The target was acetaldehyde dehydrogenase from Pseudomonadota.

Target sequence: MIERVIATEAACALIERLRQQHGKIFFYQSHGCCEGSVPMCFAEGEMGLNSEDVQLGAIGGVPFYASRGQSDYLQGLQLTIDVVPGDGGTFSLEEGSGQHFVARLRLWTDDEARALQAQQAG

Starting nanobody, numbered sequentially along the chain: QLQLVESGGGLVQAGGSLRLSCTASGSIIRIGWFRQGPGKEREFVAVISIITGRTYYVDSVKGRFTISRDNAKNTLYLQMNSLKSEDTAVYYCAALSFQGGGLHLYWGKGTRVTVSS

A model of the two together, with the target as the first chain:
């Protein structure tokens, strides 16, 4: 199964810490091009999703969303959510923890693109 | 465009207090403060969630700084007590807003805080 968004072991560890601290959480990918778009983590109820928002997948058991426009921009790419040292400067839930989430982008291989089309028959 | 205007910075003796203010309008999800000390990277200080009211602080200011919001005045405050020389920095108000179909972070121009011994 091809997933549009995945996470490193380090990112999953930070996700688990945030779940323990805040309860139910979710991710939203900010609008932007290339490295200007960042993953942001929120507590349940902190921000409402609208009918134009889509779920790209789940990481560490936590749903990952983006606007329809951002999802369309990202359709040729897999997102790997990783963590790096330092503050992200975004007010994501991990802000101030000494590390922050980043998205690393990768083009699908031909085999992956075919597999993804097969699973998205809709 | 979201506009953020900080005030309340100044010179204060170690152990003293200051209160920073930030006026902001628009559709805001989180609002808070970053700071940048001399020769240092900008760092997170504190944030408040508009809907949930939950607050978060960097460890170095916990117990000394309090973030709050006056809903009637659309004003964010940072009460800074027991100030140390390490707190010397330009303090920036920042707000996370949902505009143009996406999330955007907006920054004020900053207000300088100098803590003298």

All structures and binding effects described here were computed rather than measured, and may be mistaken.

Variant 1 combined Ile51Leu in the binder's CDR2 loop with Gly102Arg in CDR3, and predicted affinity rose. Position 51 only grazed target Gly45 and Glu46 with either side chain. Gly102 had scarcely reached target His31, whereas the arginine lay against it and formed a hydrogen bond with it. That contact offered a plausible explanation, although the mutations were not tested separately. The variant became the incumbent, the best design so far and the basis for further changes.

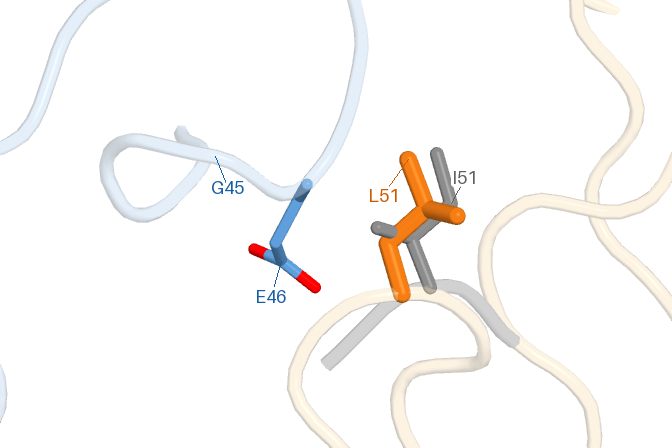
Ile51Leu is shown with the old side chain in gray, the new one in orange, and target Gly45 and Glu46 in blue. Here and below, any dashes link polar atoms that lie close in one sampled model; some don't hold up in repeat predictions, and the text doesn't count them.

Variant 2 introduced Leu96Phe and Phe98Gly into CDR3. The modelled interface deteriorated sharply, and the incumbent stayed. Phe96 still met target Met40 and Phe42, as leucine had, but glycine at 98 gave up the ring that had rested on target Tyr28 and Met47. Binder Leu103 also lost its contacts with target Ser30, Met40 and Phe42. Removing a large hydrophobic side chain and adding backbone flexibility may have unsettled the loop, with the extra bulk at 96 possibly contributing.

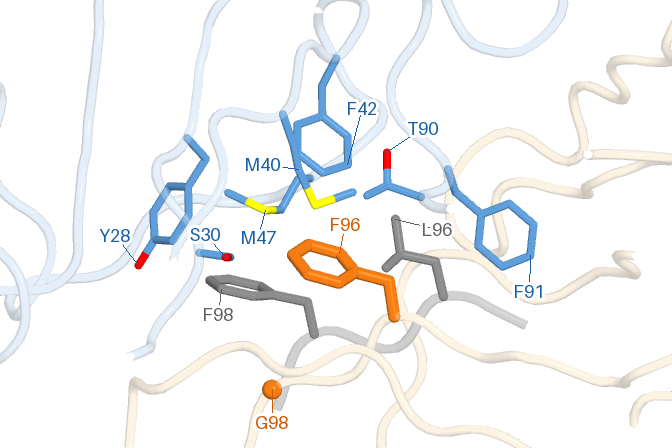
Leu96Phe and Phe98Gly are shown with target residues including Tyr28, Met40, Phe42 and Met47.

Variant 3 carried Ile29Asn in CDR1 and Leu105Thr in CDR3, and its predicted affinity was lower than the incumbent's. Ile29 had covered target Phe42 and Met47, but asparagine kept only Met47. Leu105 had touched target Thr90 and Phe91, but threonine kept only Phe91. Binder Arg30 also lost its hydrogen bond to the backbone of target Phe91. Both mutations put polar groups against a largely nonpolar surface, a likely cause of the decline, and neither was kept.

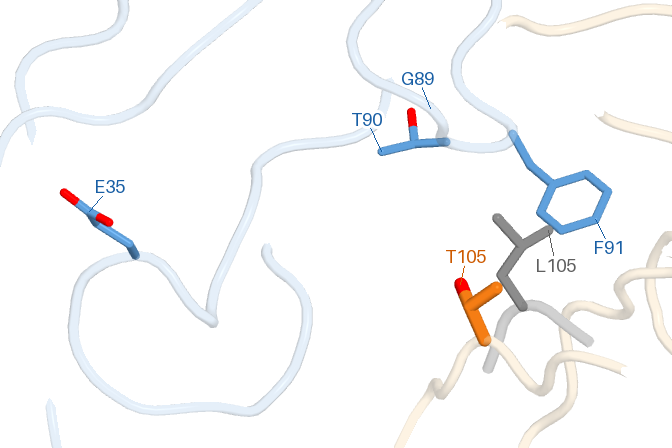
Leu105Thr is shown with target Glu35, Gly89, Thr90 and Phe91.

In variant 4, the single CDR3 mutation His104Asp improved the modelled interface and was carried forward. Neither histidine nor aspartate made a lasting contact with the target, so direct contacts did not explain the gain. Elsewhere, target Glu46 exchanged its hydrogen bond with binder Ser49 for one with binder Tyr56, which also settled against it. The mutation may have acted indirectly, through the shape of the loop or the seating of the binder.

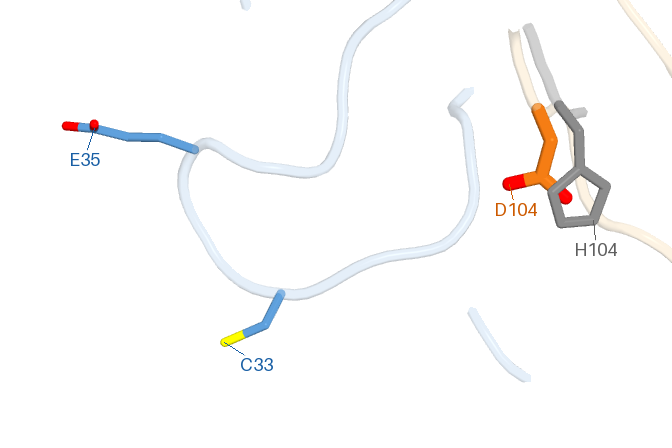
His104Asp is shown with target Cys33 and Glu35.

Variant 5 placed Gly32Glu in the strand following CDR1. Predicted affinity fell steeply, and the mutation was discarded. The glycine had made only glancing contact with target Phe91, a loop residue surrounded by binder Phe34, Phe44, Val47 and Ala94. With glutamate, the complex could not be modelled reliably, so no new contacts could be assigned. Glycine probably left room for the target's ring, in a hydrophobic pocket ill suited to a long, charged side chain.

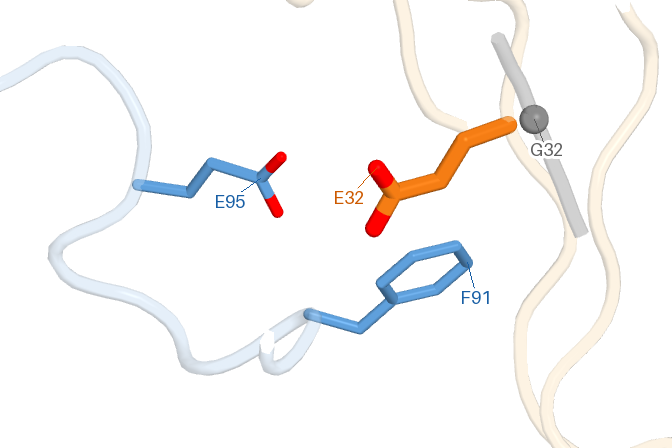
Gly32Glu is shown with target Phe91 and Glu95.

With Ser49Ala and Ile50Val in CDR2, variant 6 had higher predicted affinity and replaced the incumbent. Alanine lay against target Glu46 just as serine had, and position 50 made no consistent target contact before or after. Because Ser49 had already lost its hydrogen bond to that glutamate, removing the hydroxyl may have avoided the cost of burying an unpaired polar group. The contacts themselves did not show which mutation helped.

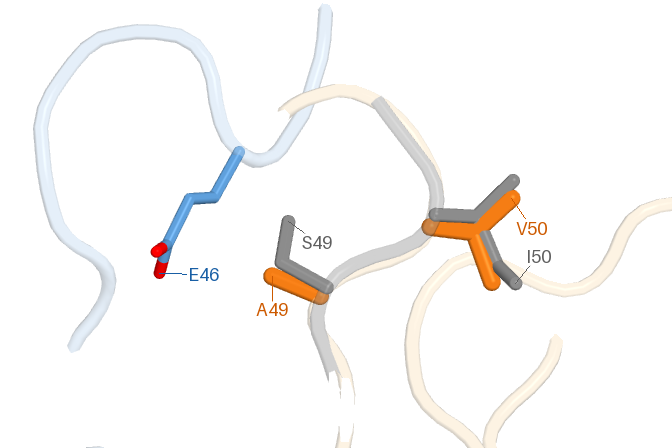
Ser49Ala and Ile50Val are shown with target Glu46.

Variant 7 paired Arg30Lys in CDR1 with Ser97Gln in CDR3. Predicted affinity rose, and both mutations were retained. Lysine did what arginine had done: it lay against target Phe42 and Phe91, formed a salt bridge with target Glu46 and donated a hydrogen bond to the Phe91 backbone. Both residues have a hydrocarbon stem and a positive tip, which suits a site where aromatic rings adjoin an acid. Position 97 had no stable target partner in either form, so the contacts left the improvement unexplained.

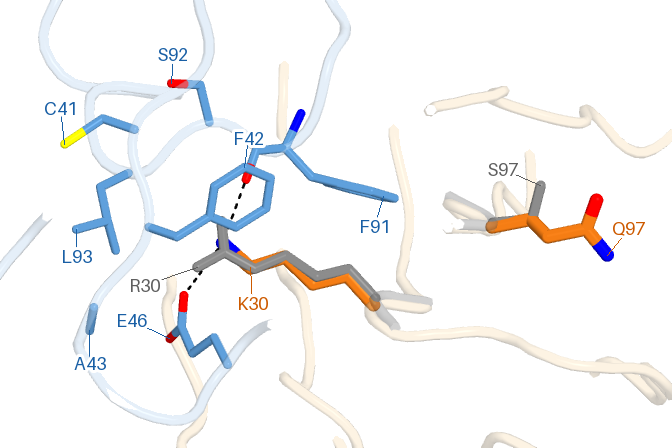
Arg30Lys and Ser97Gln are shown with target residues including Phe42, Glu46, Phe91 and Leu93.

Variant 8 contained Tyr56Asn, just beyond CDR2, and Phe98Leu in CDR3. The modelled interface deteriorated, leaving the incumbent in place. Tyr56 had contacted target His22, Glu46 and Leu93 and had hydrogen-bonded to Glu46, whereas the shorter asparagine merely brushed Leu93 and Glu95. Leucine at 98 held on to target Met47 but no longer reached Tyr28. Each mutation removed an aromatic ring along with some of its contacts, and either could have caused the loss.

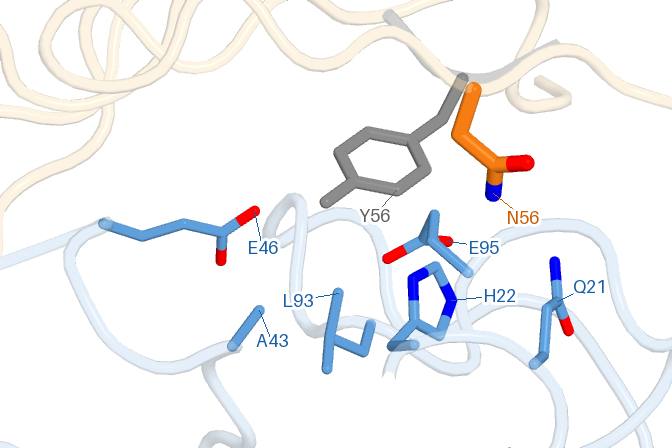
Tyr56Asn is shown with target residues including His22, Glu46, Leu93 and Glu95.

Leu51Asn and Thr55Lys, the CDR2 mutations of variant 9, left predicted affinity essentially unchanged and were not adopted. Leu51 had skimmed target Gly45, Glu46 and Met47, while asparagine made a hydrogen bond to the Glu46 backbone. Position 55 did not engage the target as either threonine or lysine. A hydrogen bond at the rim of an interface often just replaces one to water, which may be why this one brought no evident benefit.

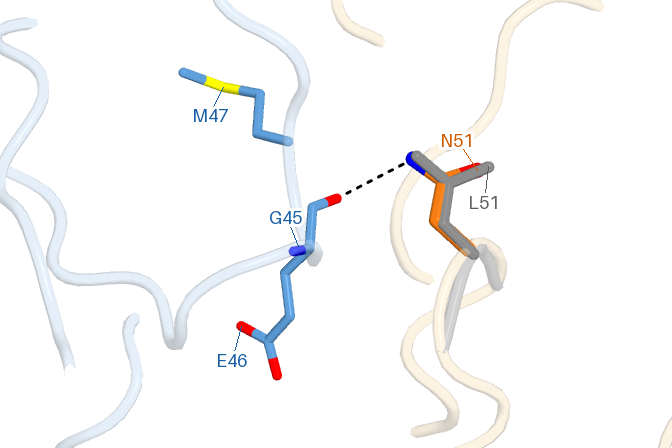
Leu51Asn is shown with target Gly45, Glu46 and Met47.

Variant 10 carried Gly32Ser alone, and its predicted affinity was far lower than the incumbent's. Serine pressed against target Phe91, which glycine had hardly touched, but binder Phe34 and Phe44 both lost contact with that residue. Even a small side chain apparently kept the ring from seating in its pocket. Taken with the glutamate result, this suggested that position 32 needed to leave empty space, and that charge was not the whole problem. Glycine was retained.

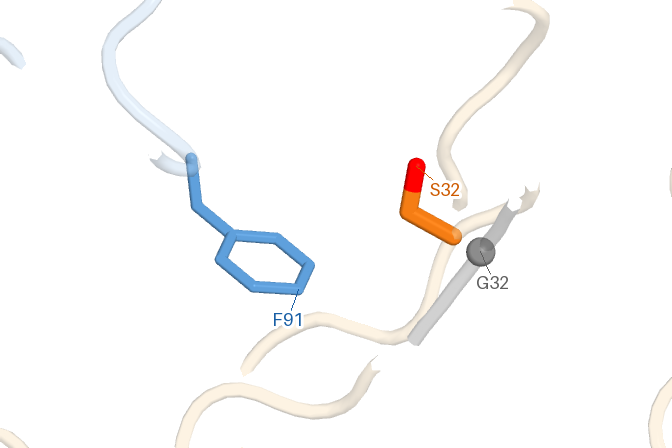
Gly32Ser is shown with target Phe91.

Variant 11 joined the CDR2 reversion Val50Ile to Leu103Asn in CDR3. Predicted affinity fell, and the incumbent stood. Position 50 again had no regular target contact. Leu103 had lain against target Tyr28, Ser30, Phe42 and Met47, whereas asparagine met only Ser30 and Met40. A polar amide was probably a poor substitute on this aromatic and methionine-rich patch, though a cost from the reversion could not be excluded.

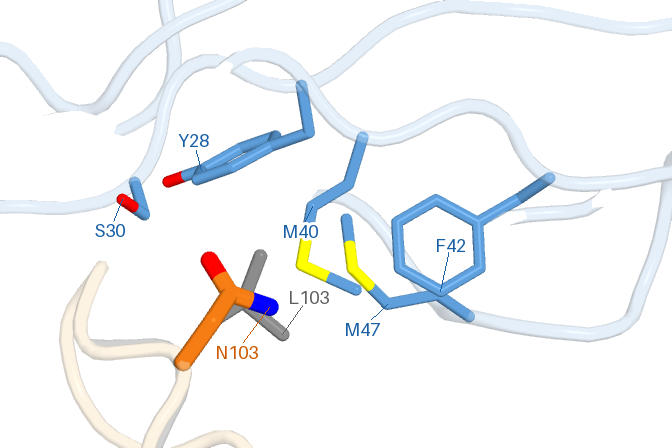
Leu103Asn is shown with target Tyr28, Ser30, Met40, Phe42 and Met47.

When Leu96Phe and Phe98Leu were combined in variant 12, the modelled interface deteriorated, and the pair was set aside. Phe96 kept target Met40 but traded Phe42 for Thr90 and Phe91. Leu98 kept target Met47 but lost Tyr28, and binder Ile29 came away from target Phe42. Since the swap preserved the composition of CDR3, it suggested that the placement of each side-chain shape mattered beyond the loop's overall hydrophobicity.

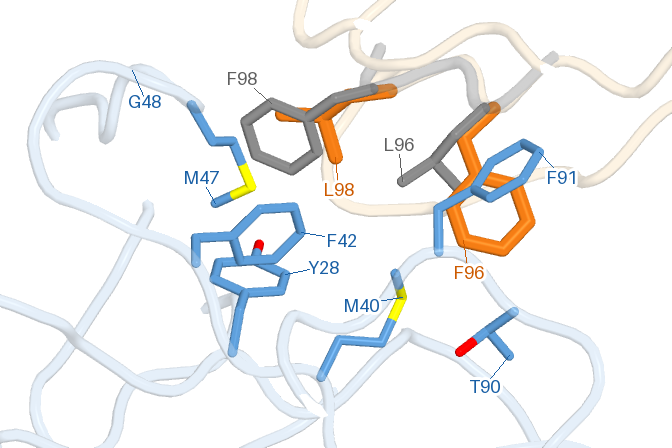
Leu96Phe and Phe98Leu are shown with target residues including Tyr28, Met40, Phe42, Met47 and Phe91.

Variant 13 introduced Ile31Val at the end of CDR1 and the reversion Leu51Ile in CDR2. Predicted affinity stayed about level, so the incumbent was kept. Position 31 remained in faint contact with target Phe91. Position 51 still grazed target Gly45 and Glu46, though no longer Met47. These conservative exchanges involved only marginal contacts, consistent with their lack of a clear effect.

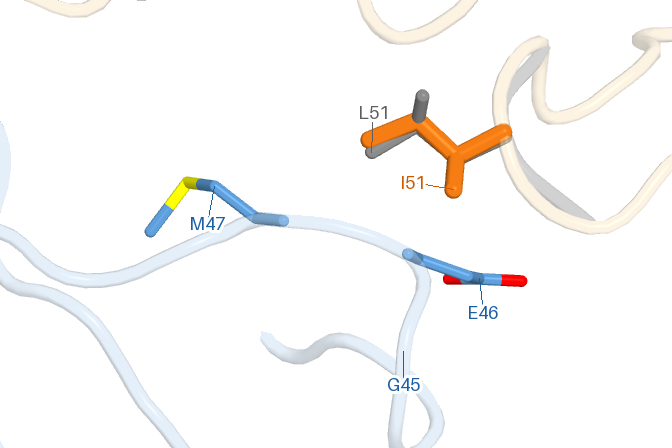
Leu51Ile is shown with target Gly45, Glu46 and Met47.

For variant 14, with Leu51Val in CDR2 and Leu103Trp in CDR3, predicted affinity was lower, and neither mutation was carried forward. Valine, like leucine, only brushed target Gly45 and Glu46. Tryptophan spread across target Tyr28, Gln29, Ser30, Val38, Pro39 and Met40, and its backbone hydrogen-bonded to Ser30. However, it gave up leucine's contacts with target Phe42 and Met47, and binder Arg102 lost its hydrogen bond to target His31. The broader footprint apparently failed to compensate for the interactions it displaced, although the two mutations were not separated.

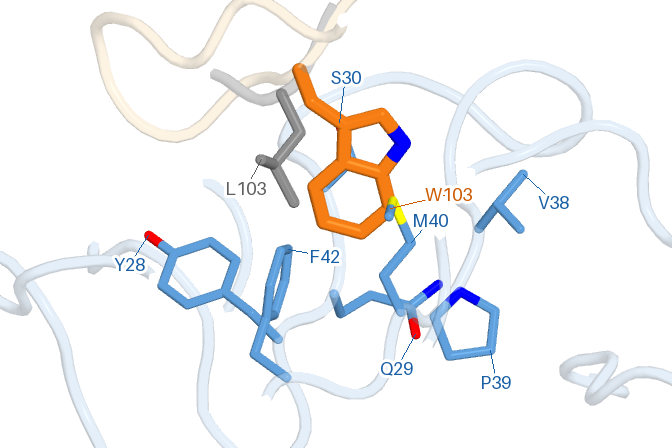
Leu103Trp is shown with target Tyr28, Gln29, Ser30, Val38, Pro39, Met40 and Phe42.

Variant 15 made the single CDR3 mutation Phe98His. Predicted affinity was about the same, and the incumbent remained. Histidine preserved the contact with target Met47 but not that with Tyr28. Losing this Tyr28 contact was therefore not necessarily costly, and it could not be assumed to explain the earlier variants with glycine or leucine at 98. A flat ring may have been sufficient here, or the accompanying mutations may have caused those declines.

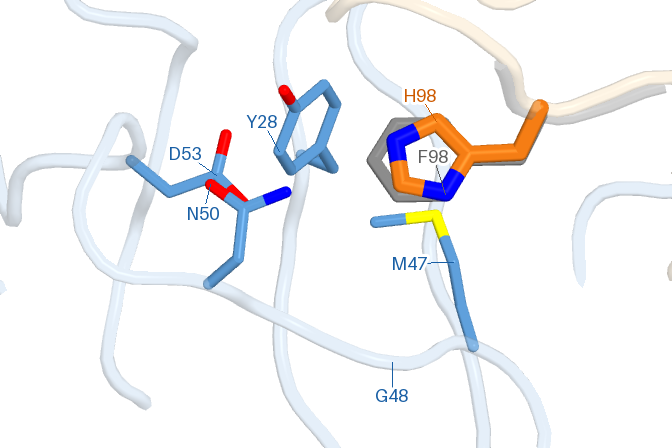
Phe98His is shown with target Tyr28, Met47, Gly48, Asn50 and Asp53.

Variant 16 brought Ile28Phe and Ile29Val into CDR1, with no appreciable change in predicted affinity, and was not adopted. Binder position 28 had no persistent target contact with either side chain. Ile29 had rested on target Phe42 and Met47, whereas valine only skimmed Glu46 and Met47. The contacts did not explain why this thinner packing was tolerated.

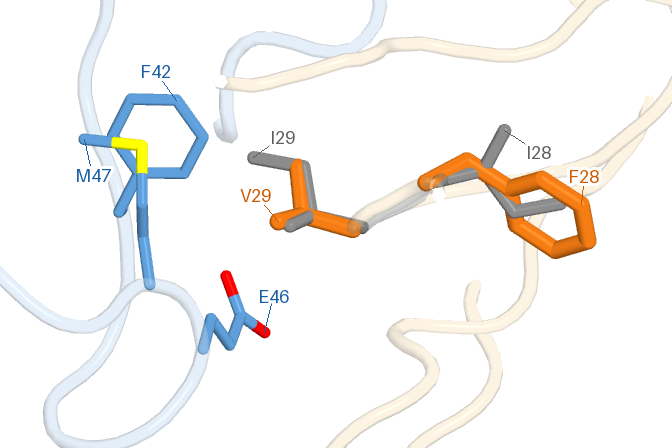
Ile29Val and Ile28Phe are shown with target Phe42, Glu46 and Met47.

The best design overall was variant 7, which had accumulated Arg30Lys, Ser49Ala, Ile50Val, Ile51Leu, Ser97Gln, Gly102Arg and His104Asp. Its predicted affinity was far higher than that of the starting nanobody, and its interface was modelled with confidence.

Final sequence: QLQLVESGGGLVQAGGSLRLSCTASGSIIKIGWFRQGPGKEREFVAVIAVLTGRTYYVDSVKGRFTISRDNAKNTLYLQMNSLKSEDTAVYYCAALQFQGGRLDLYWGKGTRVTVSS

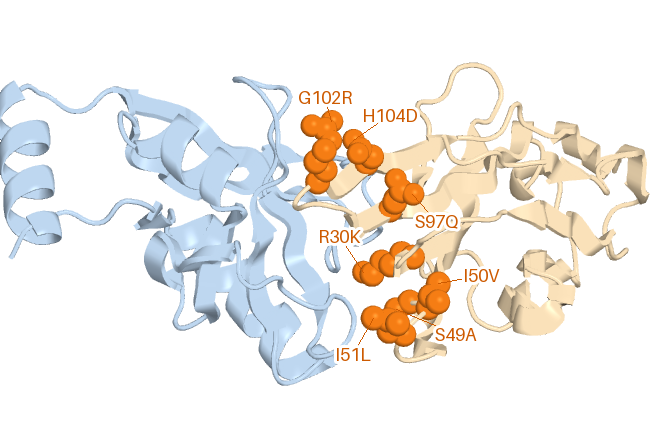
The whole final complex is shown with the target in pale blue, the binder in pale orange, and side chains that differ from the start as orange spheres.

Above all, the predictions favored a binder with an open hydrophobic pocket for target Phe91. Binder Phe34, Phe44, Val47, Ala94 and Leu105 lined that pocket, and Gly32 appeared to supply the space. They also favored nonpolar cover for the target patch formed by Tyr28, Met40, Phe42 and Met47. The binder provided this with an aliphatic residue at 29, leucines at 96 and 103, and a ring at 98, where phenylalanine and histidine served about equally.

Around these hydrophobic sites, the favored designs met target Glu46 with a long, positive side chain at binder position 30 and tyrosine at 56, and met target His31 with arginine at 102. Aspartate at 104 raised predicted affinity without a direct contact, while Ala49, Val50 and Gln97 arrived in beneficial pairs whose effects were not separated. Binder position 51 appeared fairly permissive. The predictions argued most strongly against adding a side chain at 32. On the less direct evidence of paired mutations, they also argued against small polar residues at 29, 56, 103 and 105, glycine or leucine at 98, and bulky aromatics at 96 or 103.